# Mutating a minibinder against a Crp/Fnr family regulator

The target is a Crp/Fnr family transcriptional regulator from Pseudomonadota.

Target sequence: MPSSLAPYLPQIGANPWFAALPPALRADLLAQSALRRLPAGQALFRRGDPPCGLYAVLAGSLTIGAVDPQGKEALLTVAEPVTWFGEIALFDGQPRTHDAIALDDALLLHVPQAALLALLDATPQYWRQFALLMAQKLRLSFLTVESMSVMPAAQRLAARLLMIANGYGGISAGRTHIRLSQETLASMLSLTRQTTNQLLKALQADGVVRLHVGEIELVDIDALRRASGLGDAVR

Starting minibinder: SDNDDEQIRKLAVLLARVRRYIFNGGRSFFGNDDKATREKLKKMRPVFEKFLELLEKYGDDDDEDFLEEITKAIEELEEALA

Co-folded model of the target and the binder:
């Protein structure tokens, strides 16, 4: 295990997916990993790039998204500490599905693709653990698609914040924050900036969130879940 | 068992295809999905929920029906993707 990881081990160990891994798998992932710094605005990978492995966000944040045929950027989520991502290409060896771009200066844990495949060849039982990571994120994808056509704006906003807070399948409980402008959030939801601000202020008045410049703090996750109308679906 | 592990891997590969379908189809992600795509996703959702249940049970105890259940989930997901 690289000694440079020691300051981050408590944070990594608190991630629910990583904490649930068999101890040997946890040790193997850390032993095969390296730290990577990514300056704000730079791409970690882009849609269509060859597989390069699994990543976890340790500091900063990345946008996960794609560019539509008209060149317009559509954001799926913001990956914050600690979020594991990049597993799709592990299963099928196909090109990356999304752009992953640093929103601010980020620190990442990187486990190379070849190292992961070697671990899985040696111990096929570990496929279950990566399948669970994929399944949690796919559940969020289904919920995202389903909510876009049927939910009132207030519920869609709460649901999207909850989905971002789950960190693309990584953040479970407790307080968190989302480094995202209200303008970008409005665009994700097909709402006006004004409507989005009004809805966020209503959540703040209820003690559900706290608004900061360029950032939304999630104060009461259980209340957010109730406001979302999703119940336990996003747990 | 080794056979259970292989079925889990096959199902995970199919789920990667579903996720790529959701994102590469573009319409749902950008709000432009059509009725046929939404109906296909509705059919996939129950199969996915069954898959998650099976993954959570895998290795817990002696589930005599596990292979039958996961094989059926694989078949249903393949049909929905077709």
């Amino acid at each position: 295990m690289p000694s440079s990881l020691a300051p981050y081990l408590p944070q990594i160990g608190a991630n629910p997916w990583f904490a649930a891994l068999p101890p040997a798998l946890r040790a193997d992932l850390l032993a095969q990993s390296a730290l990577r710094r990514l300056p704000a605005g730079q791409a970690l990978f882009r849609r269509g790039d060859p597989p390069c492995g699994l990543y976890a966000v340790l500091a900063g944040s990345l946008t996960i998204g794609a560019v539509d045929p008209q060149g317009k950027e559509a954001l799926l989520t913001v990956a914050e500490p600690v979020t594991w991502f990049g597993e799709i290409a592990l299963f099928d060896g196909q090109p990356r599905t999304h752009d992953a771009i640093a929103l601010d200066d980020a620190l990442l844990l990187h486990v190379p693709q070849a190292a992961l495949l070697a671990l899985l060849d040696a111990t096929p039982q570990y496929w279950r653990q990566f399948a669970l990571l994929m399944a949690q994120k796919l559940r969020l994808s289904f919920l995202t698609v389903e909510s876009m056509s049927v939910m009132p704006a207030a519920q869609r906003l709460a649901a999207r914040l909850l989905m971002i807070a789950n960190g693309y399948g990584g953040i479970s409980a407790g307080r968190t924050h989302i480094r995202l402008s209200q303008e970008t959030l409005a665009s994700m939801l097909s709402l006006t900036r004004q409507t989005t601000n009004q809805l966020l202020k209503a959540l703040q008045a209820d003690g559900v969130v706290r608004l900061h410049v360029g950032e939304i703090e999630l104060v009461d996750i259980d209340a957010l879940r109730r406001a979302s109308g999703l119940g336990d679906a996003v747990r | 068992s080794d056979n259970d592990d292989e079925q889990i891997r096959k199902l995970a590969v199919l789920l990667a295809r579903v996720r790529r379908y959701i994102f590469n189809g573009g319409r749902s992600f950008f709000g432009n999905d059509d009725k046929a795509t939404r109906e296909k996703l509705k059919k996939m959702r129950p199969v996915f929920e069954k898959f998650l249940e099976l993954l959570e049970k895998y290795g817990d105890d002696d589930d005599e029906d596990f292979l039958e259940e996961i094989t059926k989930a694989i078949e249903e997901l393949e049909e929905a993707l077709a």

Every structure and outcome below is a computed prediction, and none has been checked in the lab.

## Trial 1: asparagine 24 to glutamine, phenylalanine 51 to methionine, leucine 52 to isoleucine

These mutations left predicted binding about the same, so the starting design remained the template. The binder's Asn24, in its first helix, and Phe51, in its second, had only grazed the target, and their replacements made no lasting contact. Ile52 kept leucine's contact with the target's Arg139 and added Ala135.

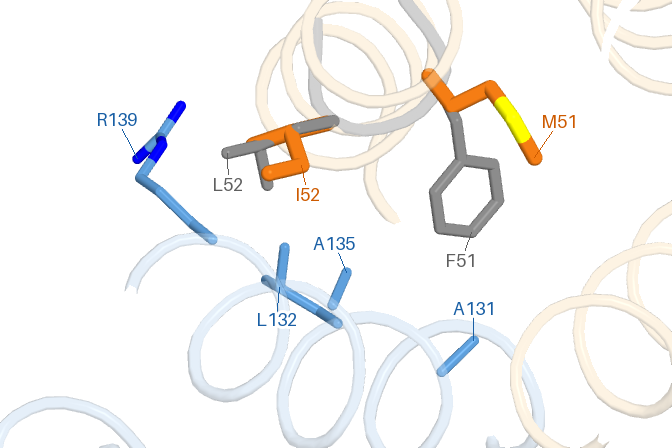
Leucine 52 to isoleucine and phenylalanine 51 to methionine near the target's Ala135 and Arg139, with old side chains gray, new ones orange and target residues blue. In every panel, a dashed line is a polar contact in that particular model; a bond that most other predictions lack is treated as absent in the text.

## Trial 2: phenylalanine 23 to arginine, arginine 45 to alanine, phenylalanine 48 to histidine, phenylalanine 51 to tyrosine

Computed binding went down sharply, and the variant could not be placed reliably. In the template, Phe23 lay against the target's Leu76 and His98. On the second helix, Arg45 formed a salt bridge with the target's Glu146, while Phe48 covered Ala135, Leu138, Arg139 and Phe142. Losing that bridge while making two buried-looking contacts more polar was plausibly too much, though no single mutation can be blamed.

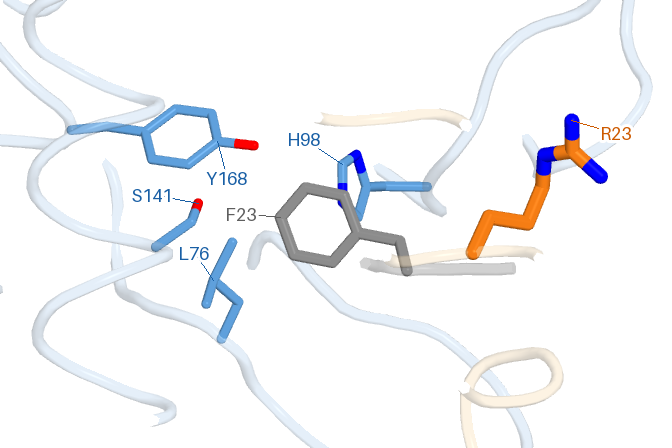
Phenylalanine 23 to arginine, overlaid on the template's pose, beside the target's Leu76 and His98.

## Trial 3: arginine 9 to lysine

This first-helix mutation was predicted to be harmless, with no gain either. Both side chains rested on the target's Trp127, and both offer a long aliphatic stem to an aromatic ring. The template kept arginine.

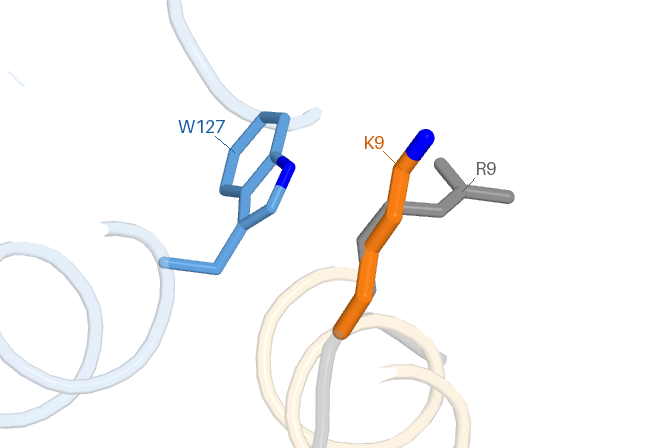
Arginine 9 to lysine beside the target's Trp127.

## Trial 4: arginine 20 to glutamine

The variant was predicted to bind worse. From the first helix, Arg20 had formed a salt bridge with the target's Asp92, hydrogen-bonded to the backbone of Gln94 and Pro95, and leaned on Ile88, Gln94 and Thr97. Glutamine, shorter and uncharged, kept only Thr97. The site appears to need arginine's reach and charged tip, so Arg20 stayed.

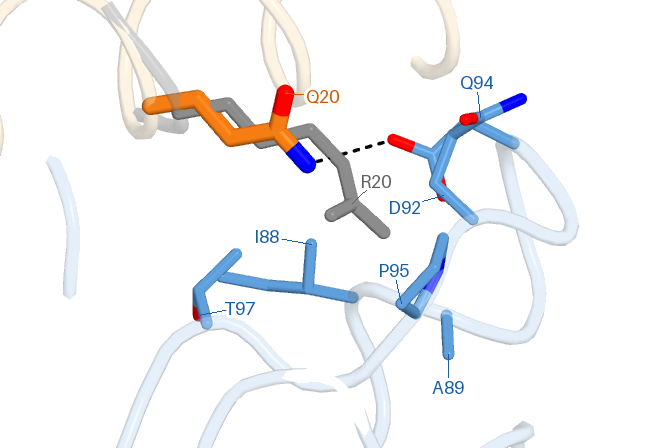
Arginine 20 to glutamine among the target's Asp92, Gln94, Pro95 and Thr97.

## Trial 5: valine 18 to alanine, phenylalanine 23 to isoleucine, arginine 45 to lysine

Together these were computed to be strongly unfavorable, leaving no trustworthy pose. The template's Val18, on the first helix, had touched the target's Leu138 and Phe142, and Arg45 also lay against Phe142. Trimming side chains at this hydrophobic patch and at position 23 may have removed too much packing at once.

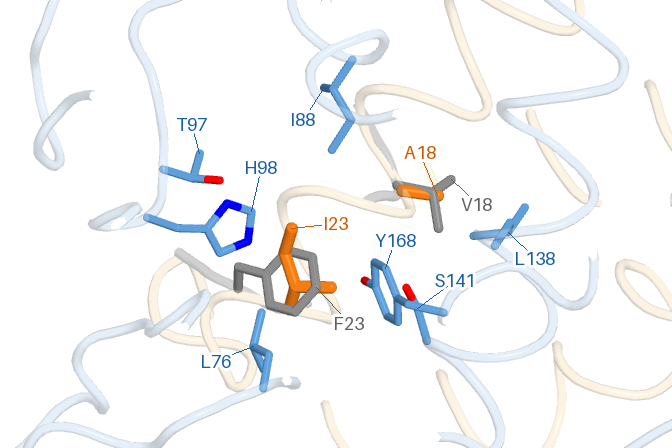
Phenylalanine 23 to isoleucine and valine 18 to alanine near the target's Leu76, His98 and Leu138.

## Trial 6: arginine 19 to asparagine, glycine 26 to phenylalanine, arginine 27 to phenylalanine

Computed binding went up, and this became the template. Positions 26 and 27, late in the first helix, had made no stable contact. Now Phe26 settled against the target's Leu75, Leu76 and Val145, and Phe27 against Arg47, Gly65, Ala66, Ala74 and His98.

The binder's Asn19 still touched the target's Ile88 and Leu138, but gave up arginine's salt bridge to Glu87 and hydrogen bond to Tyr168. Covering fresh, largely nonpolar surface with two rings probably outweighed that loss, although the mutations were never separated.

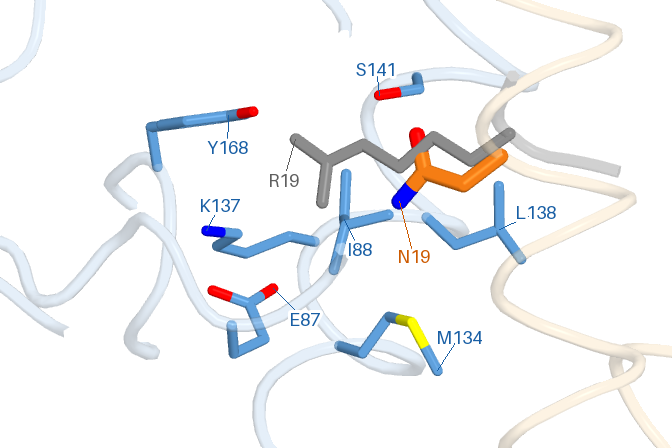
Arginine 19 to asparagine near the target's Glu87, Ile88, Leu138 and Tyr168.

## Trial 7: alanine 16 to valine, isoleucine 22 to glutamate, phenylalanine 23 to tyrosine, phenylalanine 48 to leucine

This set was predicted to diminish binding severely, and no dependable pose emerged. On the first helix, Ala16 had sat against the target's Met134, and Ile22 against Ser141 and Phe142. Putting a charge next to that ring is one suspect, since burying a carboxylate is costly. Shrinking the binder's Phe48 is another.

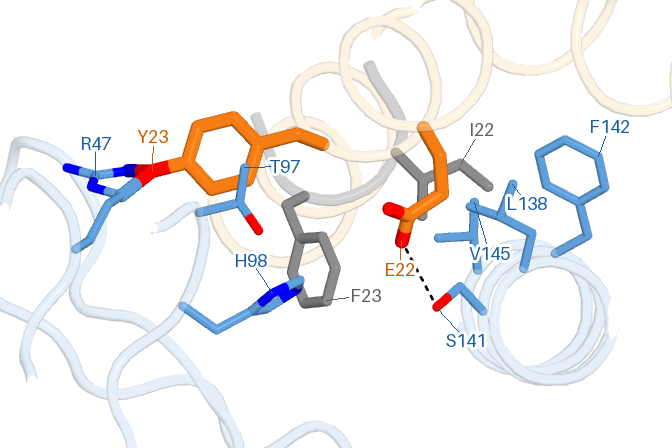
Phenylalanine 23 to tyrosine and isoleucine 22 to glutamate near the target's His98, Ser141 and Phe142.

## Trial 8: leucine 41 to tyrosine

This second-helix mutation was predicted to be harmful and was dropped. Tyrosine touched the target's Phe142 and Val145 just as leucine had, and the first helix even picked up contacts, so the contacts do not explain the decline.

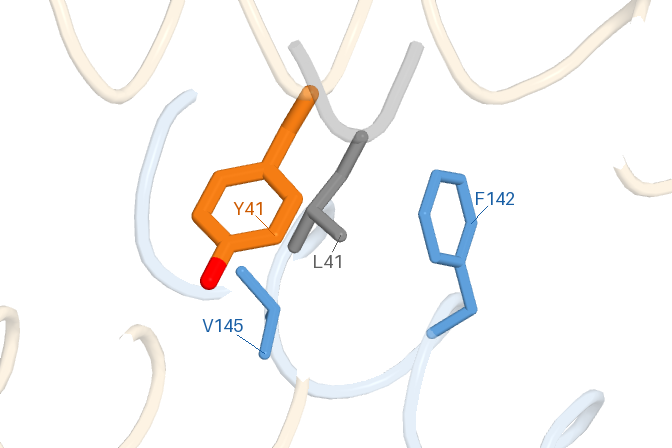
Leucine 41 to tyrosine beside the target's Phe142 and Val145.

## Trial 9: arginine 9 to isoleucine

Predicted binding barely moved, and the template stood. Isoleucine lay on the target's Trp127, as arginine and lysine had. That contact seems to need some hydrocarbon surface but no positive charge.

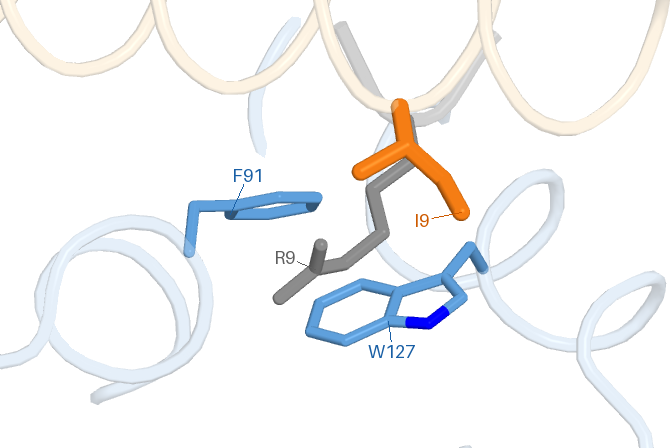
Arginine 9 to isoleucine near the target's Phe91 and Trp127.

## Trial 10: phenylalanine 30 to serine, leucine 41 to tyrosine, phenylalanine 51 to leucine

The combination was computed to be neutral and was not kept. In the loop after the first helix, Ser30 lost phenylalanine's contacts with the target's Asp68, Lys72 and Ala74. The binder's Tyr41 held Val145 but not Phe142, and position 51 stayed clear of the target. New contacts along the first helix may have compensated, but why Tyr41 was tolerated here is unclear.

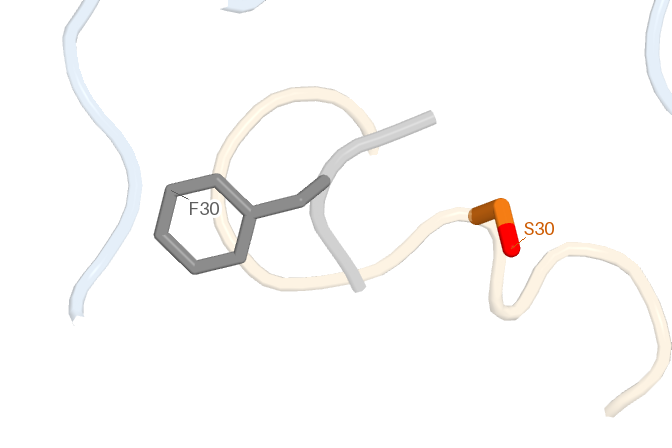
Phenylalanine 30 to serine, with the old binder overlaid on the new pose and no target residue near enough to draw.

## Trial 11: leucine 15 to isoleucine, isoleucine 22 to valine, phenylalanine 23 to isoleucine, phenylalanine 29 to leucine

These first-helix mutations were predicted to boost binding, giving a new template. Ile15 shifted from the target's Leu138 to Met134, and Val22 added Leu138 to its contacts with Ser141 and Phe142. Ile23 kept only the target's Thr97, while Leu29 just brushed Val145 and Ser149.

Among the binder's unchanged residues, Phe26 gained the target's Thr144, and Phe30 gained Met148 and Ser190. Smaller side chains may have let these rings seat better. Ile23 had also appeared in trial 5, so its effect apparently depends on the accompanying residues.

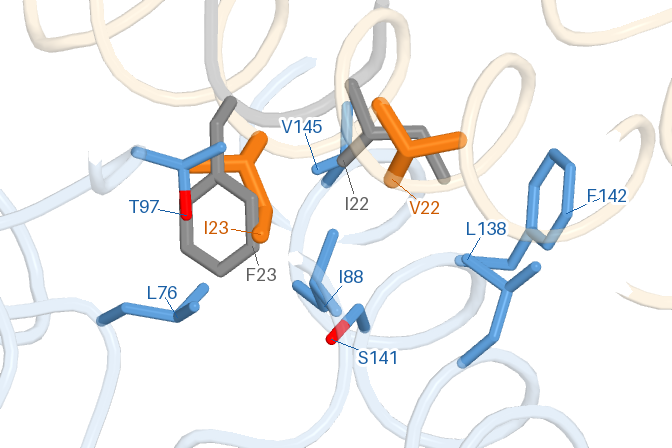
Phenylalanine 23 to isoleucine and isoleucine 22 to valine near the target's Thr97, Leu138 and Phe142.

## Trial 12: isoleucine 23 to tyrosine, phenylalanine 26 to leucine, glutamate 49 to aspartate, glutamate 56 to threonine

Computed binding held roughly level, so the template did not change. Tyr23 reached the target's Leu76, Ile88 and His98 and hydrogen-bonded to Tyr168, but Leu26 let go of Ala74, Leu75, Leu76 and Met148. On the second helix, the shorter Asp49 lost the salt bridge to the target's Arg139, and position 56 remained marginal. Gains and losses may have cancelled.

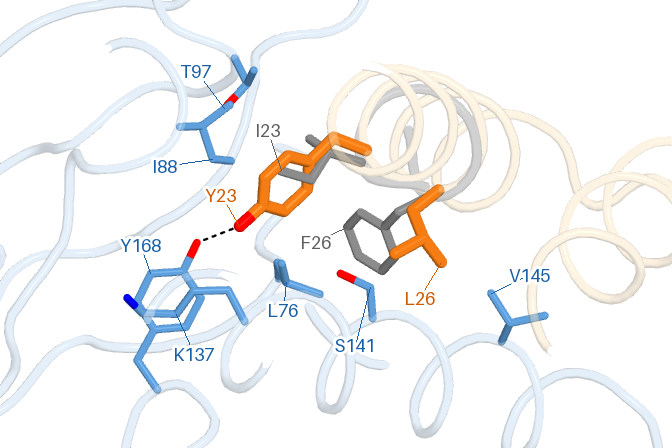
Phenylalanine 26 to leucine and isoleucine 23 to tyrosine near the target's Leu76, Val145 and Tyr168.

## Trial 13: aspartate 5 to histidine

No real change in binding was predicted. Near the start of the first helix, histidine pressed on the target's Pro124 and Gln125, which aspartate had only skimmed. Extra contact at this edge seemed to count for little, and Asp5 stayed.

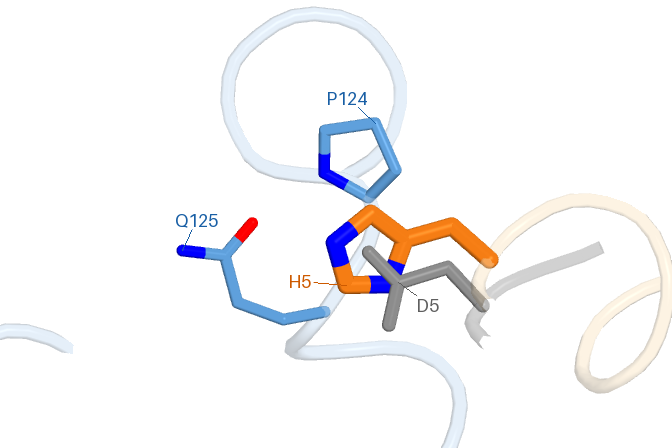
Aspartate 5 to histidine beside the target's Pro124 and Gln125.

## Trial 14: leucine 52 to glutamate

This mutation was predicted to be helpful and joined the template. Leucine had rested on the target's Ala135, whereas glutamate formed a salt bridge with Arg139. The binder's Glu49 lost its own bridge to that arginine, so the pairing moved one turn along the second helix. Position 52 may offer better geometry for it.

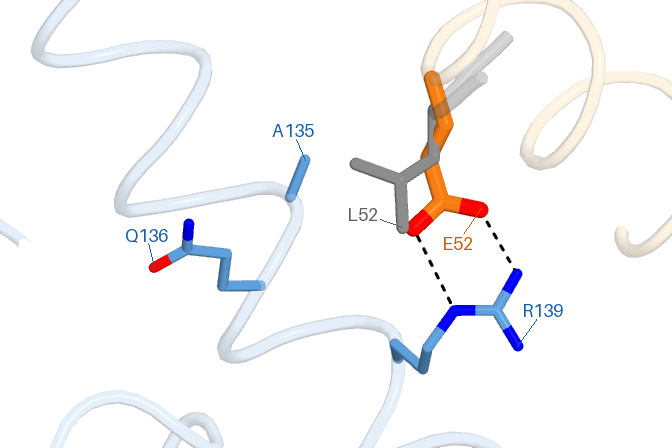
Leucine 52 to glutamate near the target's Ala135 and Arg139.

## Trial 15: phenylalanine 30 to serine, leucine 41 to tyrosine, glycine 59 to arginine

The variant was predicted to bind far worse. By now the binder's Phe30 covered the target's Ala74, Met148 and Ser187 through Ser190, whereas serine only grazed Asp68. Tyr41 added the target's Phe142, and Arg59, in the loop after the second helix, hydrogen-bonded to Gln129. Phe30 had more to lose than in trial 10, but the other mutations may have contributed.

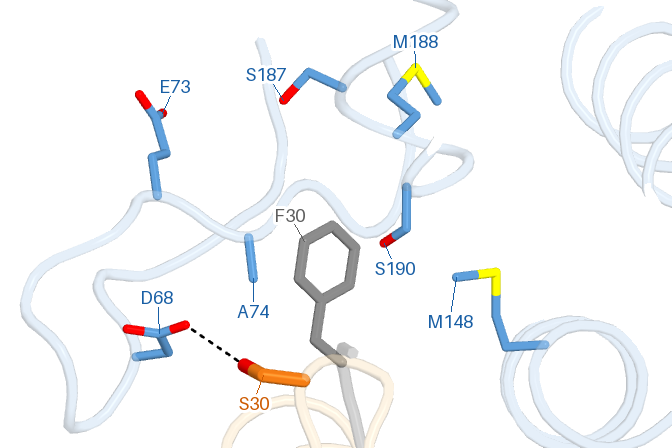
Phenylalanine 30 to serine near the target's Ala74, Met148 and Ser190.

## Trial 16: glutamate 56 to serine

The swap was computed to be neutral and was not adopted. Both residues, late in the second helix, hardly reached the target's Arg128, so there was apparently no useful charge pair to lose.

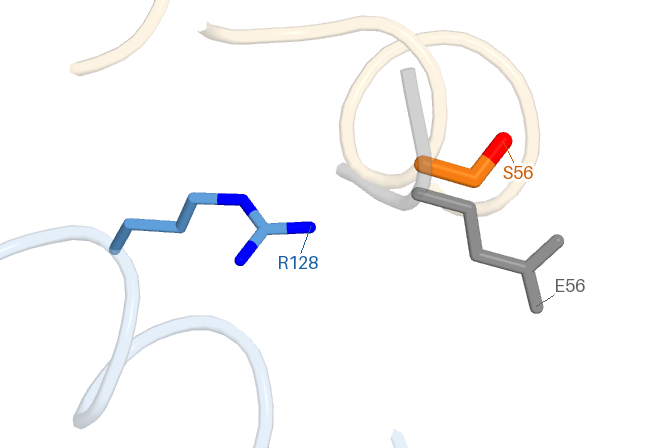
Glutamate 56 to serine near the target's Arg128.

## Trial 17: valine 18 to alanine, leucine 41 to tyrosine, glycine 59 to arginine

Computed binding went down steeply. Ala18 touched the target's Leu138 instead of Phe142, Tyr41 stayed on Val145, and Arg59 made a backbone hydrogen bond with Arg128. The binder's Phe26 and Phe48 each lost some packing. Tyr41 and Arg59 were also in trial 15, which makes the pair suspect, though Ala18 had been part of a large predicted loss too.

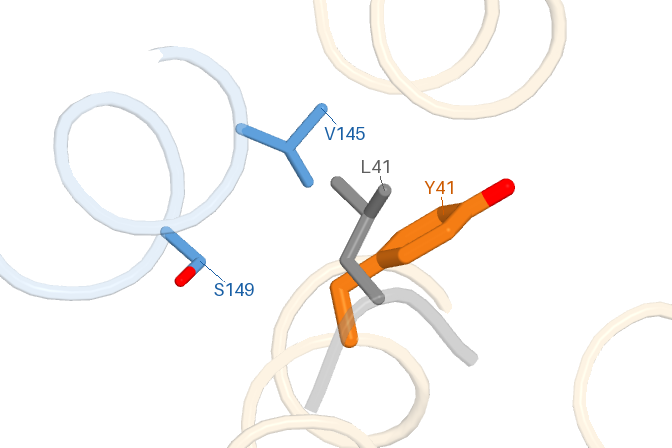
Leucine 41 to tyrosine, with the old binder overlaid on the new pose, near the target's Val145 and Ser149.

## Trial 18: aspartate 5 to histidine, valine 13 to phenylalanine, isoleucine 23 to phenylalanine, phenylalanine 26 to leucine

These first-helix mutations were computed to be unfavorable. His5 hydrogen-bonded to the target's Gln125, and position 13 traded Phe91 for Asp92, a poorer partner for a nonpolar side chain. Phe23 spread onto the target's Leu76, Ile88, His98 and Ser141, while Leu26 shed the same contacts as in trial 12. That trial was neutral, so Leu26 alone may not explain the drop.

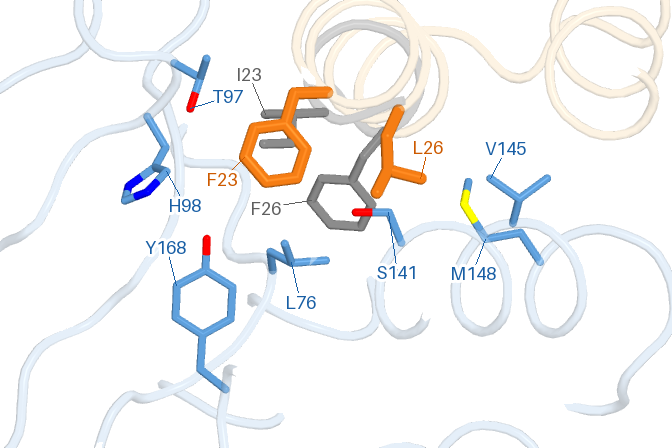
Phenylalanine 26 to leucine and isoleucine 23 to phenylalanine near the target's Leu76, His98 and Met148.

## The final design

The best design carried the mutations from trials 6, 11 and 14. It was predicted to bind far better than the start, with a confidently modelled interface.

Final sequence: SDNDDEQIRKLAVLIARVNRYVINGFFSLFGNDDKATREKLKKMRPVFEKFEELLEKYGDDDDEDFLEEITKAIEELEEALA

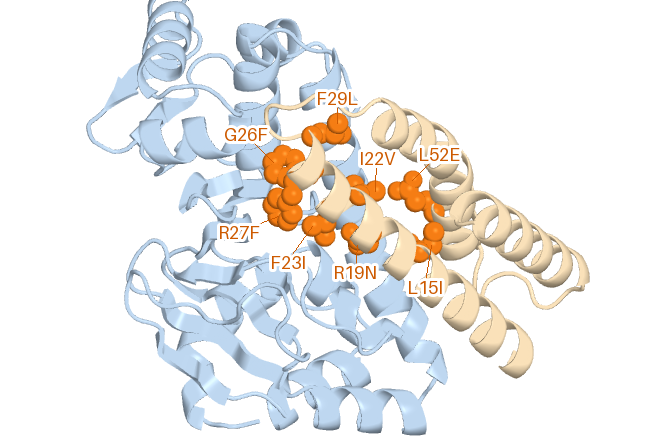
The final complex, with the target pale blue, the binder pale orange and side chains that differ from the start as orange spheres.

## What this target wants

The predictions favor a broad hydrophobic face. The binder's Phe26, Phe27 and Phe30 cover the target's strands around Ala74 and the nearby Val145 and Met148. Phe48 and the compact aliphatics Val18, Val22 and Leu41 line the target helix bearing Leu138 and Phe142, with isoleucines at 15 and 23 alongside. Most of this evidence comes from combined mutations.

Single mutations support two charges: binder Arg20, facing the target's Asp92 and adjoining backbone, and Glu52, facing Arg139. Arg45 also pairs with the target's Glu146. Binder positions 5, 9 and 56 appear tolerant.

The predictions argue against glutamine at 20 and, less uniformly, tyrosine at 41. Combinations that put charge at 22 or 23, shrank Val18, replaced Phe48 or introduced Arg59 were all predicted to bind much worse.